# Antibody Fv variants against a POTRA domain of Haemophilus influenzae BamA

The surface covered by this antibody Fv was formed by two helices of a POTRA domain of Haemophilus influenzae BamA, an outer membrane protein assembly factor, together with the loop after the second helix. It presented a mixture of nonpolar, small polar and basic side chains. All structures and outcomes described here were model predictions, and none came from an experiment.

Target sequence: FVAKDIRVDGVQGDLEQQIRASLPVRAGQRVTDNDVANIVRSLFVSGRFDDVKAHQEGDVLVVSVVAK

Starting Fv: VH: EVQLVESGGGLVQPGGSLRLSCAASGFTFSKFLMNWVRQAPGKGLEWVGEIAIKSLGGTTHYAESVKGRFTISRDDSKNSLYLQMNSLKTEDTAVYYCARQPERRGNSSNPSYNEAPWGQGTTVTVSS VL: DIVMTQTPLSLSVTPGQPASISCKSSQSAPELLAKVAYNWVLQKPGQSPQRLIYEISNRSSGVPDRFSGSGSGTDFTLKISRVEAEDVGVYYCMQLWQGTTFGQGTKLEIK

Backbone model:
């Protein structure tokens, strides 16, 4: 799908910006299922989060994390 | 005591199929991302693919050289990792290792979670 | 895809002398992943691979302090301050932040 926006839930400030910078996609780009799986995997590998999820809500990509 | 033991290797003809297993013990298998890595005779290590934990959707990723032919699965109730190999080619001849990716989230005081064990490997030979 | 390039591909070293292995990544990891993304693996003759260095510079348990890792961005180095006979084998750098990729390997031999 084409993600018109990207929302990051569960963190704010520098960590949110680091997450956004790590994503393989930007707002206005096509997001594949492989992109979503890669986002979740990469954030898990970082070791910074107890939980990581990513999903589509309408035309928004939602990345949800629980920080350690 | 963290152990990974691969099995199921053997001789198979091109175009054939083979299923490898990796039995895990000494740790909570369901909490770890798992990898398959192979090594052709006289060659370096080549990543084959990975499978994520169920809480991350259990998603798999594969090297381009095996995509569409190999399938990684896991059975957390049996502490087992599997590699289903179909449409085998002679270039798939290798020793196949399973490897645990270390996990440090939520368990920083448990040094065993930071270990990155590899199995002993199982040999697959694809030859006429 | 991330390519990891090692130099040299082969070393022949007199015991007691230092050794140095370079590894270059085709891409920089994002800051969030930069520290956790790079390991070194050793495969001794006839053995399974074993992790030697994790997170660029941390020695795995049981690894002697003559081994050190360093680097940032795309450039990483493994150093052995004084090579010993048990250090023979093939050394691989690896990235694990975008799939997993190994370098070509560096074979260390004693002369």
């Amino acid at each position: 799908f084409v993600a018109k926006d990207i929302r990051v839930d569960g963190v704010q400030g520098d960590l949110e910006q680091q997450i956004r910078a790590s994503l393989p996609v930007r707002a206005g780009q096509r997001v594949t299922d492989n992109d979503v799986a890669n986002i979740v995997r990469s954030l898990f590998v970082s070791g910074r989060f107890d939980d990581v999820k990513a999903h589509q809500e309408g035309d928004v990509l939602v990345v949800s994390v629980v920080a350690k | 005591e963290v152990q990974l033991v691969e099995s199921g290797g053997g001789l198979v003809q091109p175009g054939g199929s083979l299923r490898l297993s990796c039995a895990a013990s000494g740790f909570t298998f369901s909490k770890f991302l798992m990898n398959w890595v192979r090594q052709a005779p006289g060659k370096g290590l080549e990543w084959v693919g990975e499978i994520a934990i169920k809480s991350l959707g259990g998603t798999t990723h594969y090297a381009e050289s095996v995509k569409g032919r190999f399938t990684i699965s896991r059975d957390d109730s049996k502490n087992s990792l599997y590699l289903q190999m179909n449409s085998l080619k002679t270039e798939d001849t290798a020793v196949y290792y399973c490897a645990r990716q270390p996990e440090r989230r939520g368990n920083s005081s448990n040094p065993s979670y930071n270990e990155a064990p590899w199995g002993q490997g199982t040999t697959v030979t694809v030859s006429s | 895809d991330i390519v990891m390039t090692q130099t040299p591909l082969s070393l022949s070293v007199t015991p007691g002398q230092p050794a140095s292995i370079s590894c270059k990544s085709s891409q920089s990891a994002p800051e969030l992943l930069a520290k956790v993304a790079y390991n070194w693996v050793l495969q001794k003759p006839g053995q399974s691979p074993q992790r030697l260095i994790y997170e660029i510079s941390n020695r795995s348990s049981g690894v002697p302090d003559r081994f050190s890792g360093s680097g940032s961005g795309t450039d990483f180095t493994l150093k052995i301050s004084r090579v010993e006979a048990e250090d023979v084998g093939v050394y691989y750098c690896m990235q694990l932040w975008q799939g997993t990729t190994f370098g070509q390997g560096t074979k260390l031999e004693i002369k």

Binder residues carry the prefix HC (heavy chain) or LC (light chain), and unprefixed residues belong to the target. Numbering is sequential along each chain and follows no antibody scheme.

In the starting model, HC Glu50 formed a salt bridge with Arg41, which also made backbone hydrogen bonds with CDR-L3. HC Ile53 and HC Leu56 lay against Phe44, while CDR-L1 spanned both helices. Each step was built on and compared with the baseline, the best design up to that point.

## Step 1: HC T59Y

HC T59Y was predicted to be tolerated but brought no gain, so the baseline was unchanged. This CDR-H2 threonine had rested on Ala37, whereas the tyrosine met Ser46 in a different binding pose. The comparison therefore said little about how a ring would fit beside Ala37.

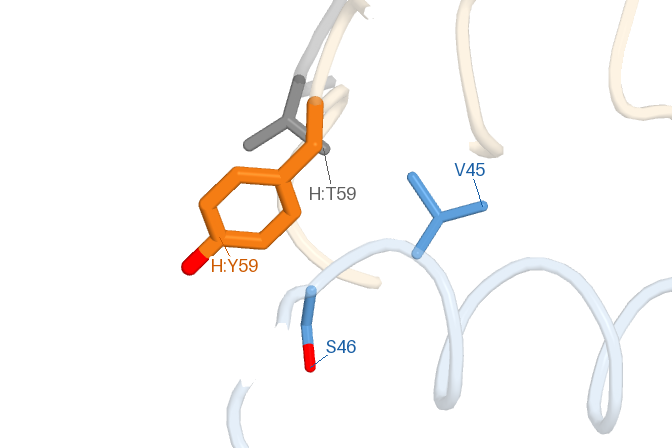
HC T59Y is shown with the old binder overlaid on the new pose, the old side chain in gray, the new one in orange, and target Val45 and Ser46 in blue. Here and below, any dashes link polar atoms that lie close in one sampled model; the discussion ignores those that don't recur across predictions.

## Step 2: HC L56F

The HC L56F variant was far inferior by the score. The leucine, in CDR-H2, had covered Val40 and Phe44, and with phenylalanine the Fv could not be placed reliably. Both residues are nonpolar, so the larger, flat ring may have been the wrong shape for this patch.

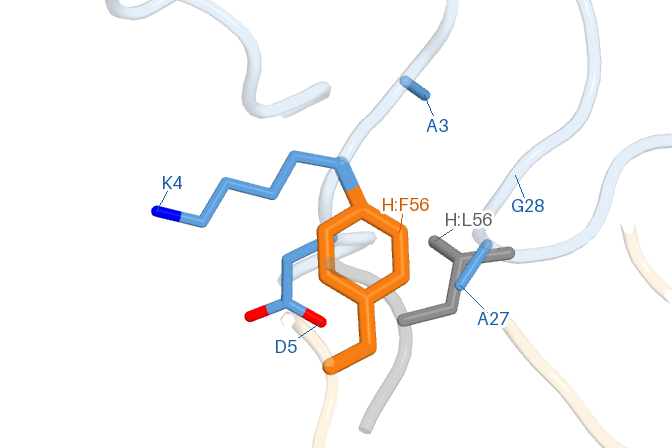
HC L56F is shown near target Ala3, Lys4, Asp5, Ala27 and Gly28, with the old binder overlaid on the new pose.

## Step 3: LC L32Q

LC L32Q was predicted to be damaging. From CDR-L1, the leucine had reached Gln18, Ile19 and Ser22 on the first helix, Ser46 on the second, and Arg48 in the loop. Glutamine left the binding mode uncertain, plausibly because a polar amide is costly to bury between the helices.

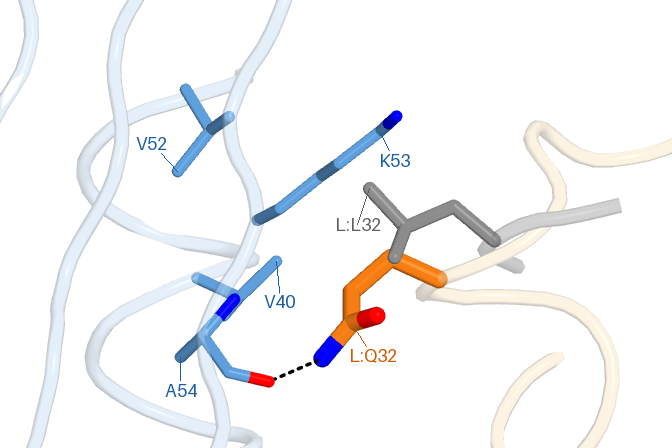
LC L32Q appears with target Val40, Val52, Lys53 and Ala54, with the old binder superposed on the new pose.

## Step 4: HC R105S

In CDR-H3, HC R105S was predicted to be severely damaging. The arginine had lain against Gly47 in the target loop, and the serine variant gave no dependable pose. That modest contact did not readily explain so large an effect.

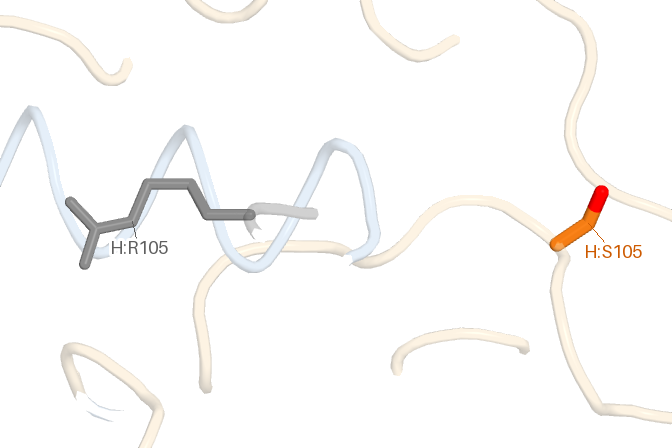
HC R105S is shown with the old binder overlaid on the new pose and no target residue close enough to draw.

## Step 5: HC R105K

HC R105K was inferior by the score. Lysine kept the positive charge but lost the Gly47 contact and found no stable partner. Elsewhere, HC Gln101 met Phe44, LC Leu96 met Val45 and LC Thr100 bonded to Arg41, while losses included the hydrogen bonds from HC His61 to Asn38 and from LC Trp97 to Arg41. Together with the serine result, this suggested that arginine's reach or guanidinium group mattered beyond its charge.

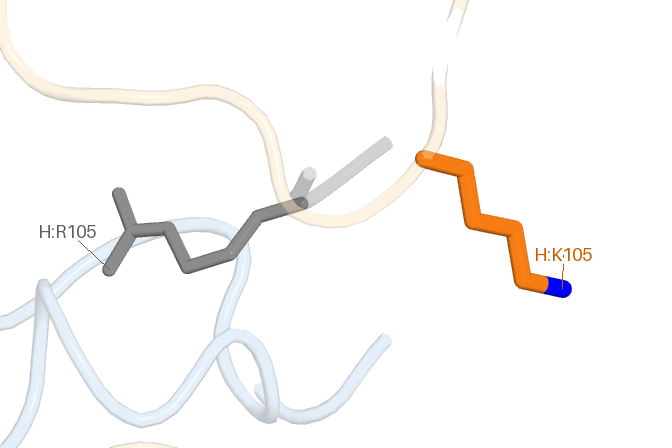
HC R105K is shown with the old binder superposed on the new pose and no target residue within drawing range.

## Step 6: LC E31P + LC L96F + LC W97F

The combination LC E31P + LC L96F + LC W97F was about level with the baseline by the score and was not kept. In CDR-L3, both phenylalanines retained backbone hydrogen bonds to Arg41. LC Phe96 also leaned on that arginine, while LC Phe97 lacked the tryptophan's bond to Ser42. The pose had changed, so that LC Pro31 grazed Asp51 where the glutamate had grazed Gln18.

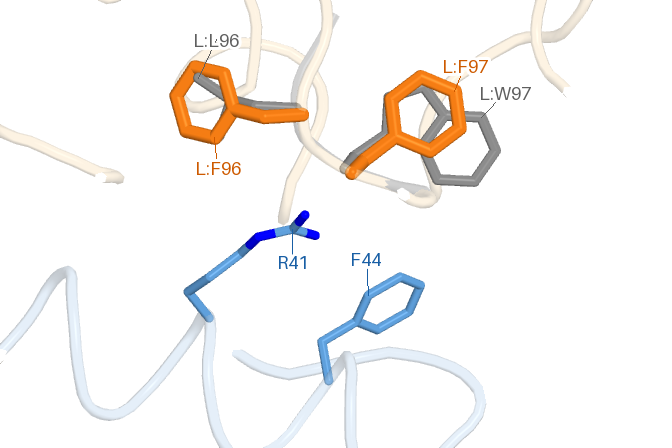
LC L96F + LC W97F are shown beside target Arg41 and Phe44, with the old binder overlaid on the new pose.

## Step 7: HC A52L + LC L96F + LC W97F

HC A52L + LC L96F + LC W97F was superior by the score and became the baseline. HC Ala52, in CDR-H2, had made no consistent contact, but leucine reached Phe44. LC Phe96 kept the backbone bond to Arg41 and added packing against Val45, whereas LC Phe97 only brushed Arg41 and Ser42, to which the tryptophan had bonded. HC Gln101 also met Phe44 and LC Glu31 met Ala21, although HC Arg104 came near the like-charged Arg48 and HC His61 lost its bond to Asn38.

Fuller burial of Phe44 and Val45 was a reasonable explanation, but no single mutation could be credited.

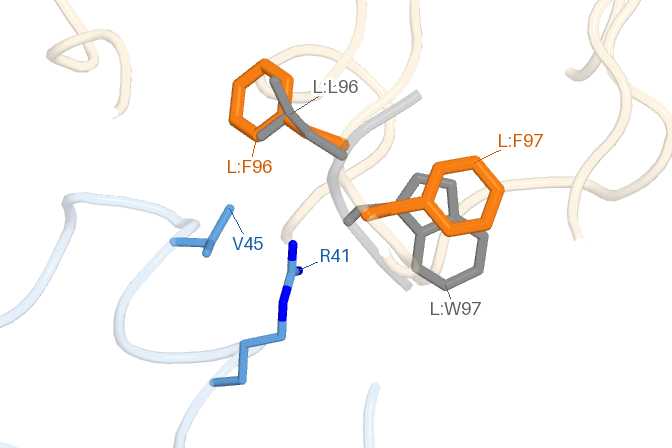
LC L96F + LC W97F are shown with target Arg41 and Val45.

## Step 8: HC L52N + HC Y113D + LC E31P

Together, HC L52N + HC Y113D + LC E31P were predicted to be damaging. HC Asn52 merely skimmed Val40, Arg41 and Phe44, where leucine had sat against the Phe44 ring. HC Gln101 also left that ring, though HC Leu33 reached it. HC position 113 had no lasting contact in either form. LC Pro31 kept the glutamate's contact with Ala21 but not its packing against Gln18 or its backbone bond to Ser22. A polar residue beside Phe44 may have been costly, but the three effects were not separated.

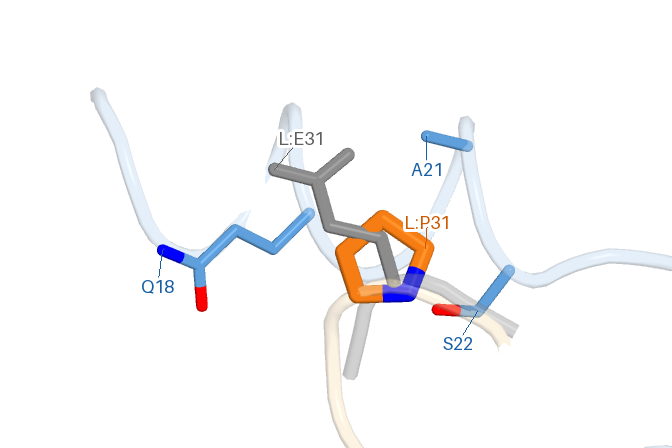
LC E31P is shown with target Gln18, Ala21 and Ser22.

## Step 9: LC F97D

LC F97D left the design far inferior by the score. Although the phenylalanine had made only glancing contact with Arg41 and Ser42, the aspartate variant had no well-defined pose. Direct contacts did not account for this, and the ring may instead have supported the shape of CDR-L3. A nearby target arginine was evidently not enough to make an acid suitable.

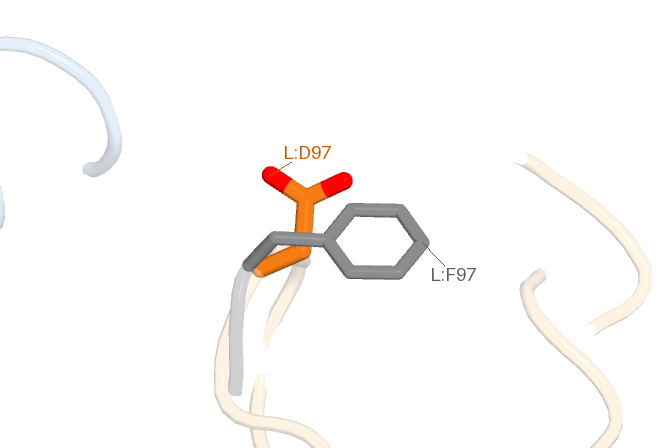
LC F97D is shown with the old binder overlaid on the new pose and no target residue near enough to include.

## Step 10: LC L32V

The LC L32V mutation was predicted to be damaging. In this baseline, the leucine had contacted Gln18, Ile19, Ser46 and Phe49 and made a backbone hydrogen bond to Ser22. With valine, no reliable complex emerged. Since glutamine had also fared poorly, the site appeared to need both the length and the nonpolar character of leucine.

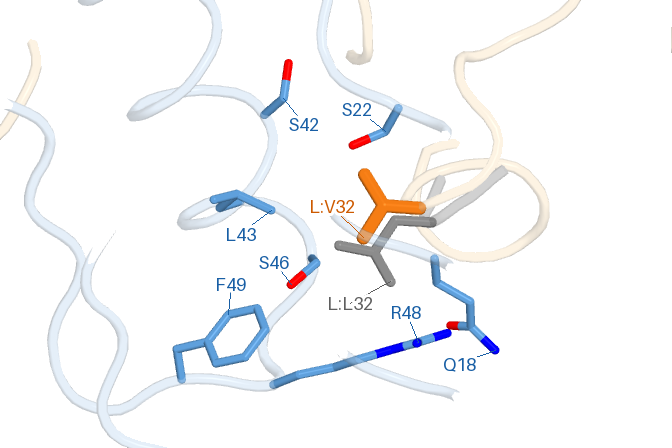
LC L32V is shown among target Gln18, Ser22, Ser42, Leu43, Ser46, Arg48 and Phe49.

## Step 11: LC F96I

LC F96I was predicted to be advantageous and was carried forward. Like phenylalanine, isoleucine made a backbone bond to Arg41 and lay against Val45, so its own contacts did not explain the gain. Elsewhere, HC Thr59 regained Ala37 and HC His61 regained Asn38, while CDR-L1 lost its Ala21 contact and backbone bonds to Ser22. The smaller side chain may have let the heavy chain settle closer to the second helix.

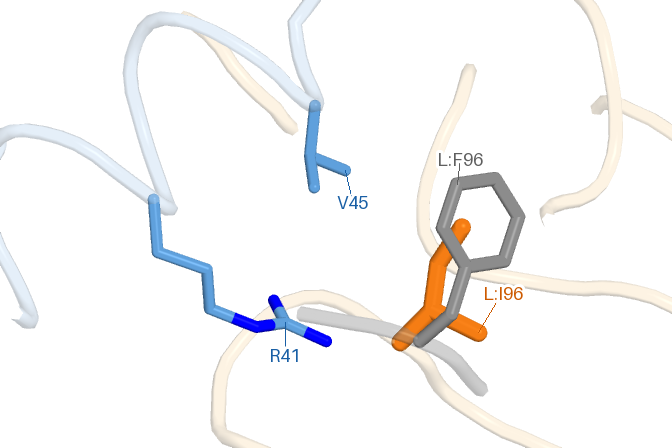
LC F96I is shown beside target Arg41 and Val45.

## Step 12: LC E31P

On its own, LC E31P was superior by the score and entered the baseline. The glutamate had rested on Gln18, whereas proline lay against Ala21 and Ser22. Its neighbor LC Leu32 exchanged packing against Ser22 for a backbone hydrogen bond and reached Leu43, and HC Leu56 gained Val52 as HC Thr59 left Ala37.

Proline restricts the backbone and may have held CDR-L1 in a shape suited to the first helix. Steps 6 and 8 had included it without a net gain, but alongside other mutations and on different baselines.

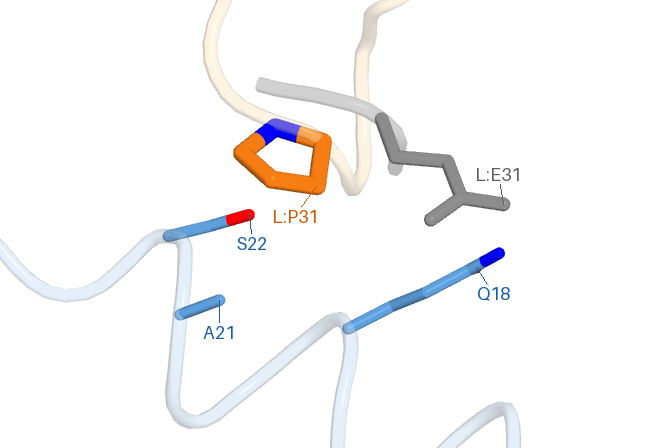
LC E31P appears next to target Gln18, Ala21 and Ser22.

## Step 13: LC V36N

LC V36N was probably inferior by the score and was not adopted. This CDR-L1 valine had lightly touched Val45 and Ser46, while asparagine sat against Ser46 and hydrogen-bonded to its backbone. HC Arg104 gained a bond to the Gly47 backbone but traded proximity to Arg48 for proximity to another positive residue, Lys68. The new bonds may not have repaid the cost of removing water from the amide.

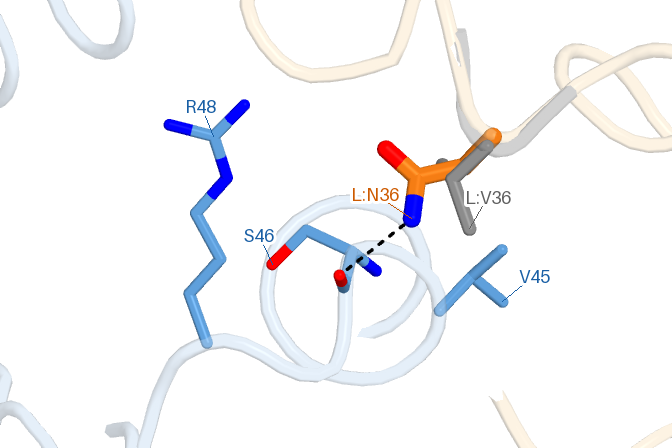
LC V36N is shown with target Val45, Ser46 and Arg48.

## Step 14: LC L33S

LC L33S was predicted to be damaging. The leucine, also in CDR-L1, had covered Ser42, Val45 and Ser46 along the second helix. In a different pose, serine hydrogen-bonded to Asp51 and the backbone of Val52 on a target strand. The shift suggested that the leucine's nonpolar bulk had helped to position the Fv.

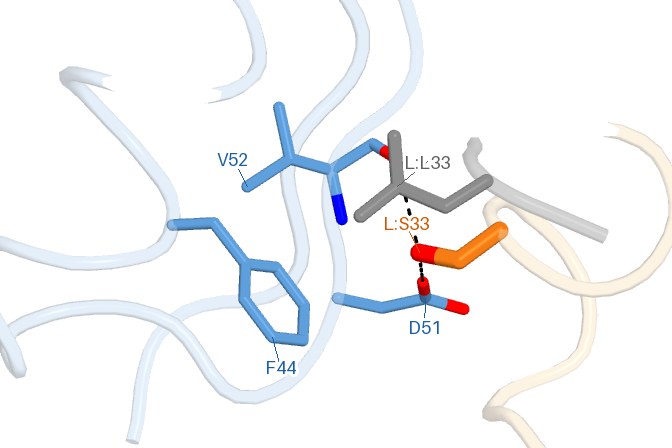
LC L33S is shown with target Phe44, Asp51 and Val52, with the old binder superposed on the new pose.

## Step 15: LC L33N

With LC L33N, the design was far inferior by the score. The pose again changed, and bonds to Asp51 and the Val52 backbone replaced the leucine's helical contacts. Neither polar residue appeared to compensate for the lost packing, although the contacts did not establish why asparagine fared worse than serine.

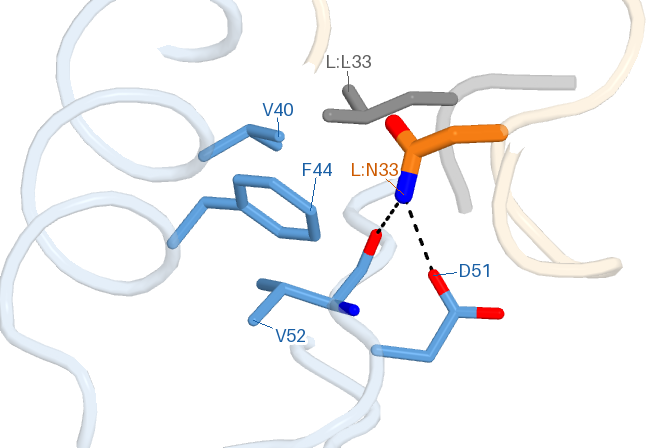
LC L33N is shown with target Val40, Phe44, Asp51 and Val52, with the old binder overlaid on the new pose.

## Step 16: HC E50W + HC Q101V + LC V36Q

HC E50W + HC Q101V + LC V36Q was predicted to be strongly damaging. HC Trp50 still lay against Arg41 but could not form the glutamate's salt bridge. HC position 101 shifted its faint contacts from Phe44 and Val45 to Arg41 and Val45, and LC Gln36 grazed Val45 and Ser46 as valine had. HC Leu52 lost Phe44 and HC Leu56 lost Val52, while HC Glu103 gained a salt bridge with Lys68. Depriving Arg41 of its countercharge was a likely contributor, though that mutation was not tested alone.

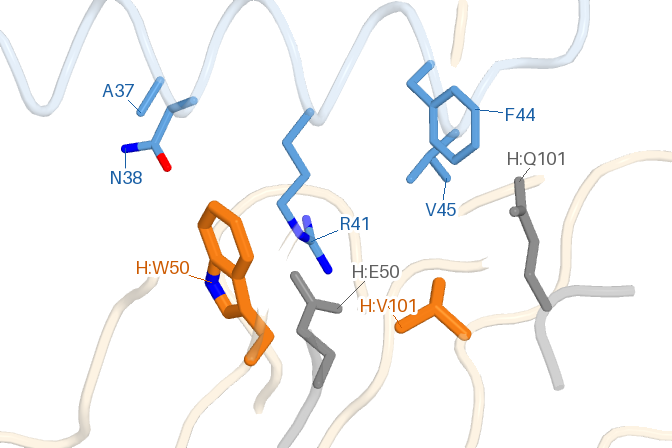
HC E50W + HC Q101V are shown with target Ala37, Asn38, Arg41, Phe44 and Val45.

## Step 17: HC K31V

In CDR-H1, HC K31V was predicted to be tolerated, with no clear change, and the baseline kept its lysine. Both side chains made only marginal contact with Phe44. HC Glu103 paired with Lys68 and HC Arg104 moved from near Arg48 onto Val45, while LC Leu32 lost Gln18. These rearrangements apparently cancelled out or mattered little.

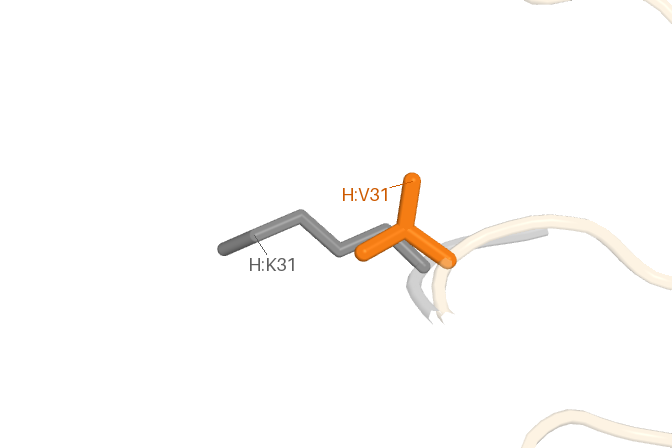
HC K31V is shown with no target residue close enough to draw.

## Step 18: LC K35D

LC K35D was far superior by the score and became the baseline. The CDR-L1 lysine had lacked a stable target contact, whereas aspartate formed a salt bridge with Arg48. HC Asn107 also bonded to the Gly47 backbone and lay against Lys68, and HC Thr59 returned to Ala37. The charge reversal probably suited a positive region in which HC Arg104 remained close to Arg48.

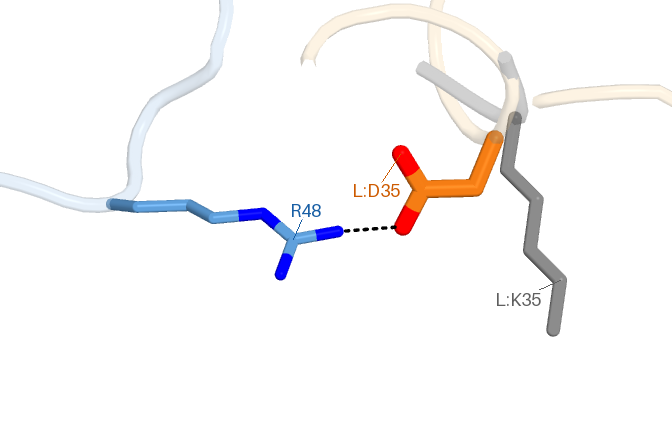
LC K35D is shown with target Arg48.

## HC A52L + LC E31P + LC K35D + LC L96I + LC W97F

The design from step 18 was the best of the series. It carried these five mutations relative to the start, was far superior to it by the score, and had a confidently predicted interface.

Final Fv: VH: EVQLVESGGGLVQPGGSLRLSCAASGFTFSKFLMNWVRQAPGKGLEWVGEILIKSLGGTTHYAESVKGRFTISRDDSKNSLYLQMNSLKTEDTAVYYCARQPERRGNSSNPSYNEAPWGQGTTVTVSS VL: DIVMTQTPLSLSVTPGQPASISCKSSQSAPPLLADVAYNWVLQKPGQSPQRLIYEISNRSSGVPDRFSGSGSGTDFTLKISRVEAEDVGVYYCMQIFQGTTFGQGTKLEIK

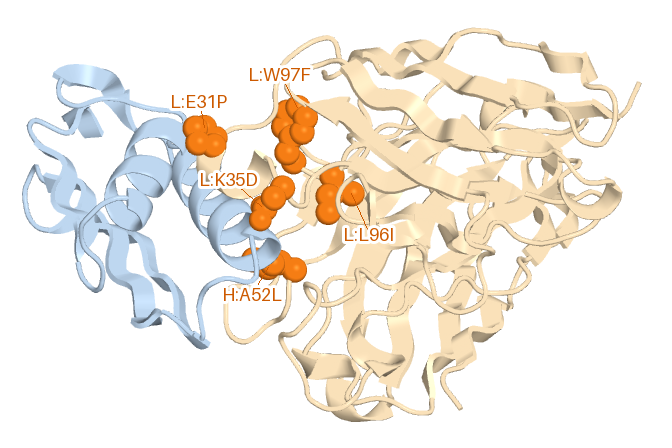
The whole final complex is shown with the target in pale blue, the binder in pale orange and the side chains that differ from the start as orange spheres.

## What the predictions favored on this surface

On the second helix, the predictions favored a countercharge for Arg41 and nonpolar cover beside it. HC Glu50 supplied the salt bridge, and LC Ile96 and LC Gly99 added backbone hydrogen bonds. HC Leu52, HC Ile53 and HC Leu56 gathered around Phe44, while LC Leu33 and LC Ile96 covered Val45. Between the helices, the preferred residue was LC Leu32, preceded by LC Pro31 against the first helix. At the basic loop, the predictions favored an acid at LC position 35 to pair with Arg48. They also favored keeping HC Arg105 and an aromatic residue at LC position 97, although neither was a main contact in the final model.

The predictions disfavored polar replacements for LC Leu32 or LC Leu33, the shorter valine at LC position 32, phenylalanine at HC position 56 and aspartate at LC position 97. Less directly, they argued against removing the acid beside Arg41. New hydrogen bonds alone were a poor guide to predicted binding, which appeared to depend more on well-fitted aliphatic side chains and on acids placed to pair with the target's arginines.